# Fitting a Minibinder to a DUF371 Protein

The target is a DUF371 domain-containing protein from Nitrososphaerota, or possibly one domain of it. Its site spans strands and loops that mix charged, polar and hydrophobic side chains.

Target sequence: MVQDEVIFYGHPNVQSLHGKTVEITKDEHLTLRGDCIIGVRASKACADLDETLKRRLASNDSVVSIEIMVGSETFVINGRGDERISLQNPHDIVIRKTNFVCPRTLSVRCDKASSDVPRKIVKMLQDKDAKGIFRITIE

Starting minibinder, 81 residues: NGILKQFDIDITGWTKDDLVEFLEDLRHRFEHRLPEKKFQKVEAIIDKYIRKVRKAKSMKDIPDDFLQSAKREVKAVLDEN

All structures and outcomes here come from computation, and none has been measured. Each round makes one substitution in the working design, the best binder so far.

## The binder's second and third helices

Problem: Glu21 sits in the binder's second helix. What happens when Glu21Leu replaces its acid with a hydrocarbon?

Solution: Predicted affinity falls. Neither the starting design nor the variant can be placed reliably on the target, so contacts cannot explain the loss.

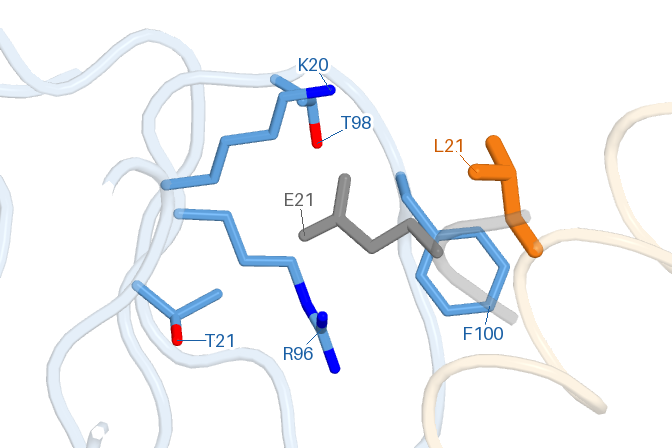
Glu21Leu is shown with the old side chain gray, the new one orange, and target Lys20, Thr98 and Phe100 blue. The close-ups each come from a single predicted structure, whose polar contacts are dashed; the text follows the consensus of the predictions, so the two can differ.

Problem: Methionine is also hydrophobic, but unbranched and flexible. How does Glu21Met fare?

Solution: It ranks worse, again without a dependable pose. Flexibility apparently cannot make up for the lost polar group.

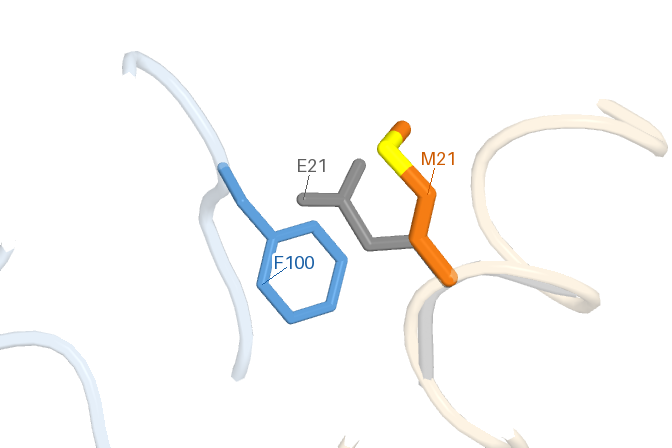
Glu21Met appears with target Phe100, the old binder overlaid on the new pose.

Problem: What if Glu21Gln removes the charge while keeping the length and a polar tip?

Solution: Computed binding holds about level. Placement remains uncertain, but the charge itself seems dispensable. The working design keeps Glu21.

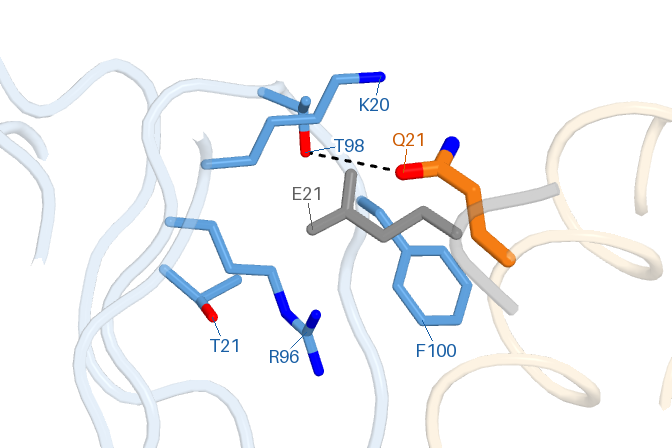
Glu21Gln is shown with target Lys20, Thr98 and Phe100.

Problem: In the binder's third helix, Lys37Glu reverses a charge. Does it matter?

Solution: The rank is about the same, and Lys37 stays. Its own contacts are uncertain, while Glu37 finds no consistent target partner, which may explain the indifference.

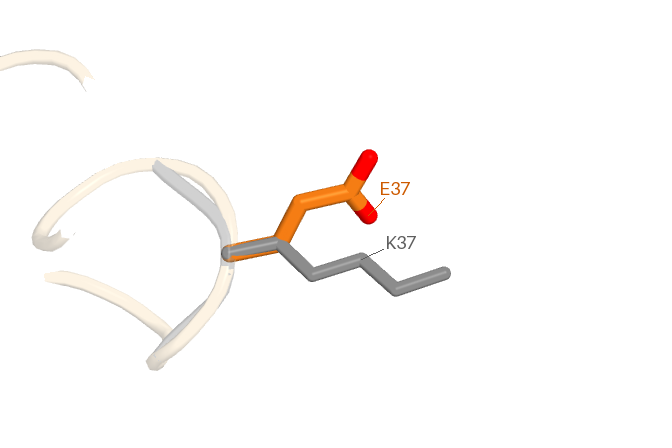
Lys37Glu is overlaid on the new pose, with no target residue near enough to draw.

Problem: Back in the second helix, what does the large aromatic ring of Glu21Trp do?

Solution: Computed binding goes down. No reliable pose shows why, though the result matches those of the smaller hydrophobic replacements.

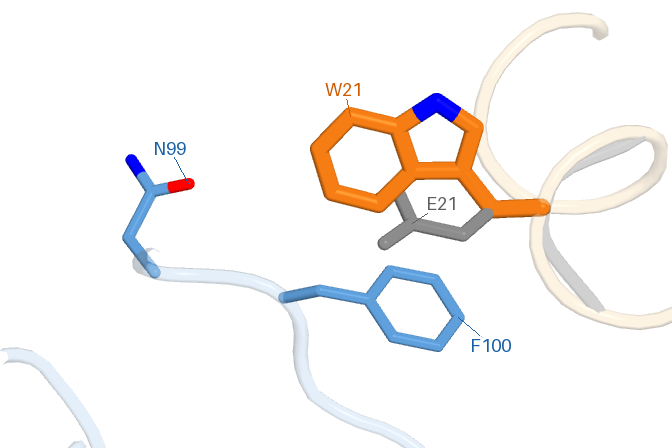
Glu21Trp is overlaid on the new pose with target Asn99 and Phe100.

Problem: Farther along that helix, Arg29Lys exchanges one positive group for another. What follows?

Solution: Predicted affinity is essentially unchanged, so Arg29 remains. Neither version settles into a clear pose, and the swap leaves the role of the charge untested.

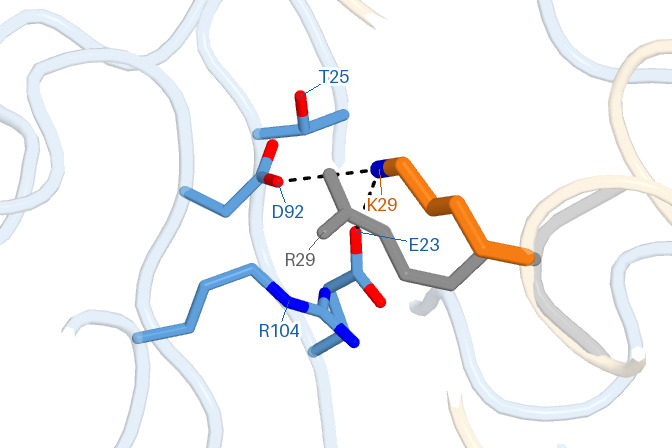
Arg29Lys is overlaid on the new pose with target Glu23, Asp92 and Arg104.

Problem: How does the second helix respond to Glu21Asn, a shorter, neutral amide?

Solution: The variant roughly ties with the working design and is not adopted. Contacts are unresolved, but both amides suggest that polarity matters more here than charge or exact length.

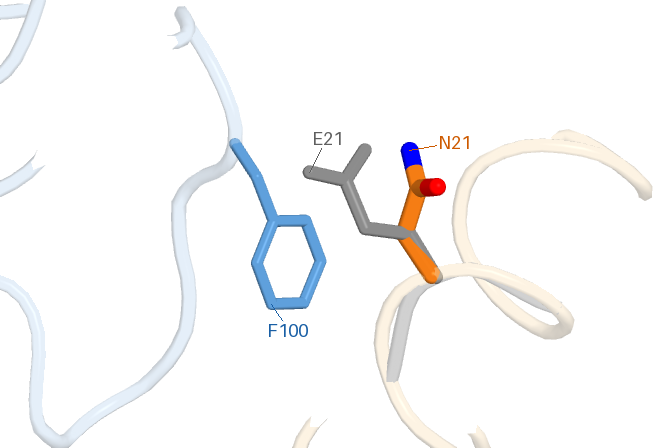
Glu21Asn is overlaid on the new pose with target Phe100.

## The middle of the second helix

Problem: One turn beyond binder Glu21 lies Asp25. What is the effect of Asp25Pro?

Solution: It underperforms in silico. No trustworthy contacts are available before or after. Proline removes the acid and lacks the backbone NH that a helix uses for hydrogen bonding, so either could contribute.

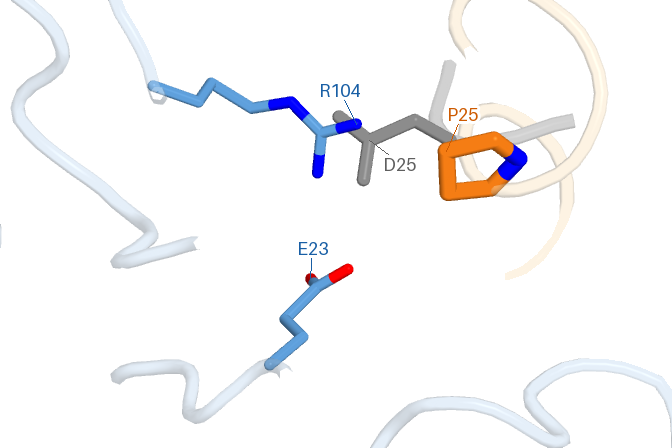
Asp25Pro is overlaid on the new pose with target Glu23 and Arg104.

Problem: Phe22Glu turns an aromatic residue of this helix into an acid. Which way does the prediction move?

Solution: Predicted affinity falls. The pose is undetermined, but a carboxylate would be a poor substitute in any nonpolar packing the ring provides.

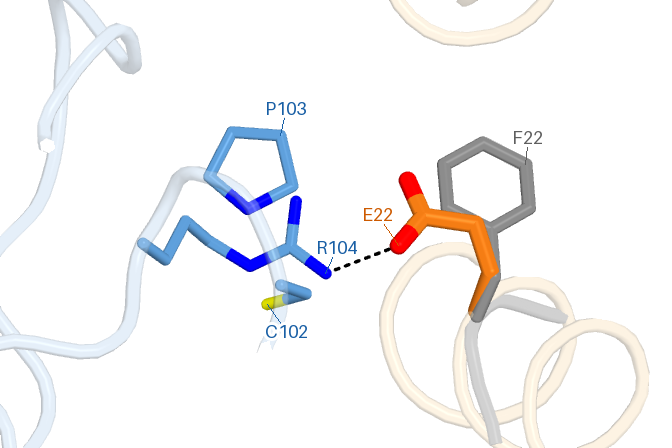
Phe22Glu is overlaid on the new pose with target Cys102, Pro103 and Arg104.

Problem: And Phe22Ile, which keeps the position hydrophobic?

Solution: This also ranks worse, with placement still unclear. Together, the two replacements suggest that the ring's size or flat shape matters beyond hydrophobicity alone.

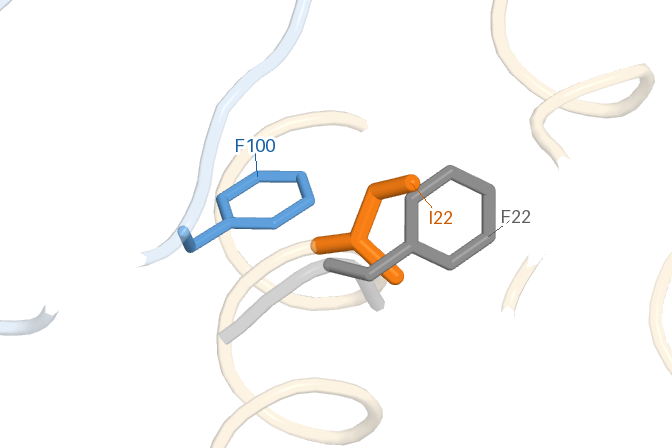
Phe22Ile is shown with target Phe100.

Problem: What comes of placing a small, branched side chain next door with Glu21Val?

Solution: Computed binding goes down, with no firm contacts to interpret. Valine suits helices poorly, but so simple a reason would not cover leucine or methionine. Lost polarity is the likelier common cause.

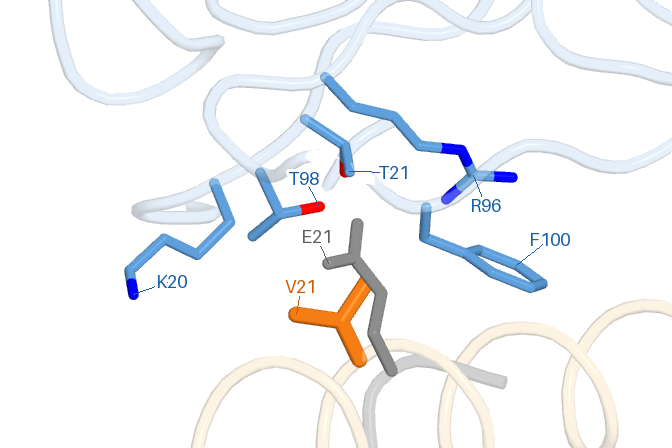
Glu21Val is shown with target Lys20, Thr98 and Phe100.

Problem: Asp25Asn nearly preserves shape while removing the charge. How does it compare?

Solution: It ranks worse. Although neither pose is dependable, such a close replacement points to a role for the negative charge.

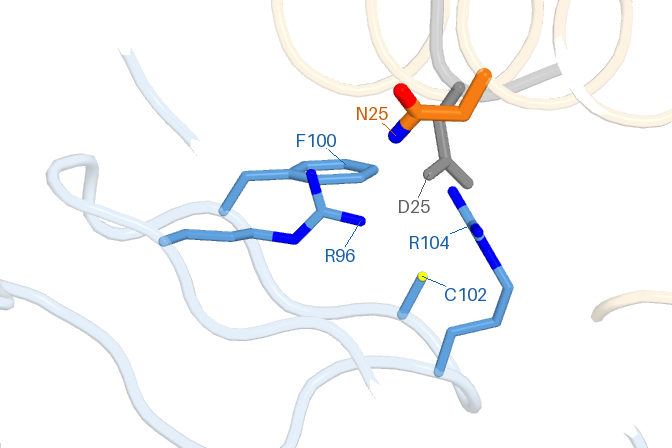
Asp25Asn is shown with target Arg96, Phe100 and Arg104.

Problem: What about a hydroxyl at that position, through Asp25Thr?

Solution: Predicted affinity falls again, and contacts remain unresolved. Proline, asparagine and threonine all lack the carboxylate, a plausible shared explanation. The working design is still the starting sequence.

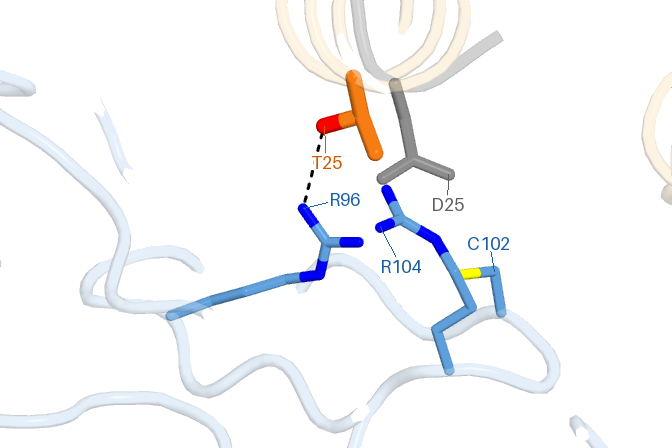
Asp25Thr is shown with target Arg96, Cys102 and Arg104.

## The later turns of the second helix

Problem: His28Asn trades an imidazole ring for a smaller amide. What results?

Solution: The variant ranks better and becomes the working design. Where the His28 binder had no reliable placement, this one has a defined pose, with Asn28 just grazing target Arg33 and Cys36. The smaller side chain may fit more easily beside that loop, though such light contact hardly explains the gain.

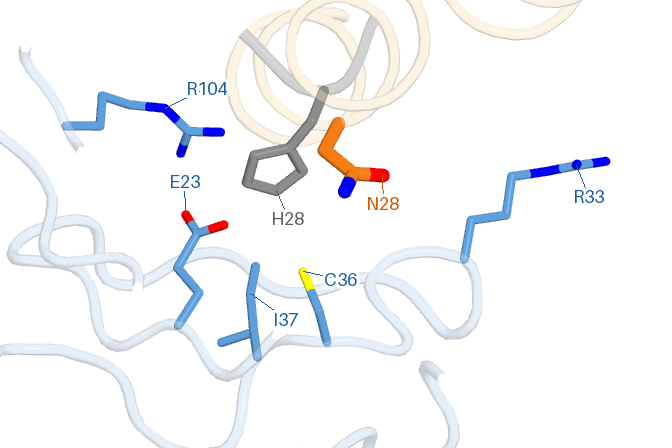
His28Asn is shown with target Arg33, Cys36 and Ile37.

Problem: With Asn28 in place, what does the neighbouring substitution Arg29Gln do?

Solution: Predicted affinity rises, and Gln29 is carried forward. Binder Arg29 lay against target Arg104, bringing like charges together. Glutamine keeps the packing without the charge, probably relieving repulsion. That fits the level result for lysine, which stays positive, although that round preceded Asn28.

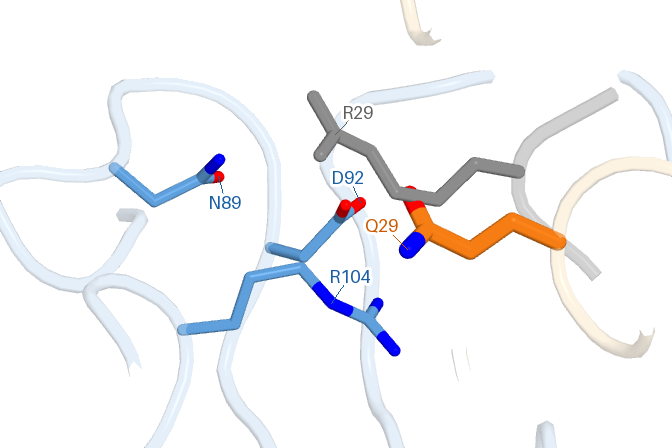
Arg29Gln is shown with target Asn89, Asp92 and Arg104.

## The first helix

Problem: Near the binder's N terminus, Gly2Arg puts a long, positive side chain where there was none. How does it fare?

Solution: It outperforms the working design in silico by a wide margin and is kept. Gly2 had no lasting contact with the target, whereas Arg2 forms salt bridges with target Asp27 and Asp92 and rests against His91. Elsewhere, binder Asn28 gains a hydrogen bond to target Asp35. Pairing with the acidic patch plausibly anchors the first helix and steadies the wider interface.

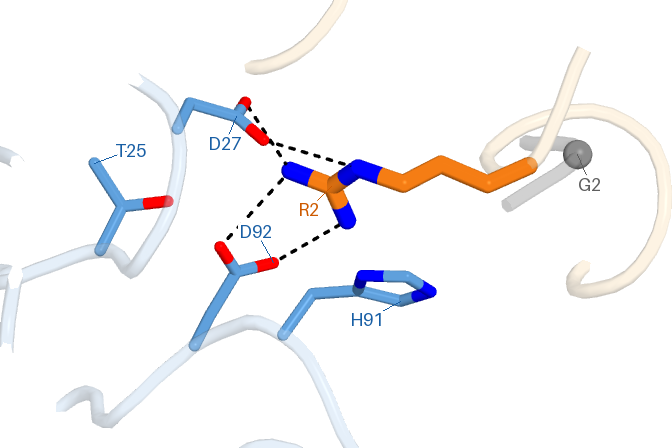
Gly2Arg is shown with target Asp27, His91 and Asp92.

## The whole interface

The best design overall carries His28Asn, Arg29Gln and Gly2Arg. It ranks far better than the start, and its interface is predicted with confidence.

Final sequence: NRILKQFDIDITGWTKDDLVEFLEDLRNQFEHRLPEKKFQKVEAIIDKYIRKVRKAKSMKDIPDDFLQSAKREVKAVLDEN

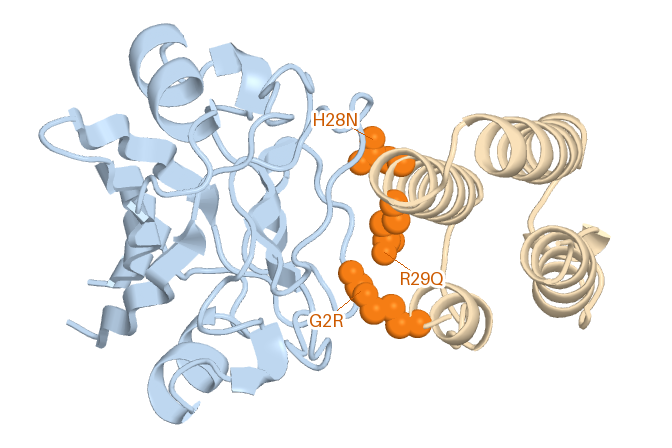
The final complex shows the target pale blue, the binder pale orange, and side chains that differ from the start as orange spheres.

The predictions favor matching charge patch by patch. The target's Asp27 and Asp92 take positive partners, binder Arg2 and Arg33, with the latter also reaching target Glu23. The target's Arg96 and Arg104 form salt bridges with binder Asp25, which likely explains the preference for an acid there. Binder Glu24 and Glu36 pair with target Lys20 and Arg33, respectively, while binder His32 nestles against the target loop from Leu30 to Ile37. Binder positions 24, 32, 33 and 36 were never varied, so their roles rest on the modelled structure alone.

Target Phe100 provides a hydrophobic centre, against which binder Trp14, Asp18, Glu21 and Phe22 gather. Glu21 also hydrogen-bonds to target Thr98, a role an amide could plausibly share.

For this target, then, the predictions favor a binder with arginine at position 2, an acid or amide at 21, an aromatic ring at 22, an acid at 25, a small amide at 28 and a neutral polar side chain at 29. They argue against hydrophobic replacements at 21, losing the ring at 22 or the charge at 25, and a positive charge at 29 beside target Arg104.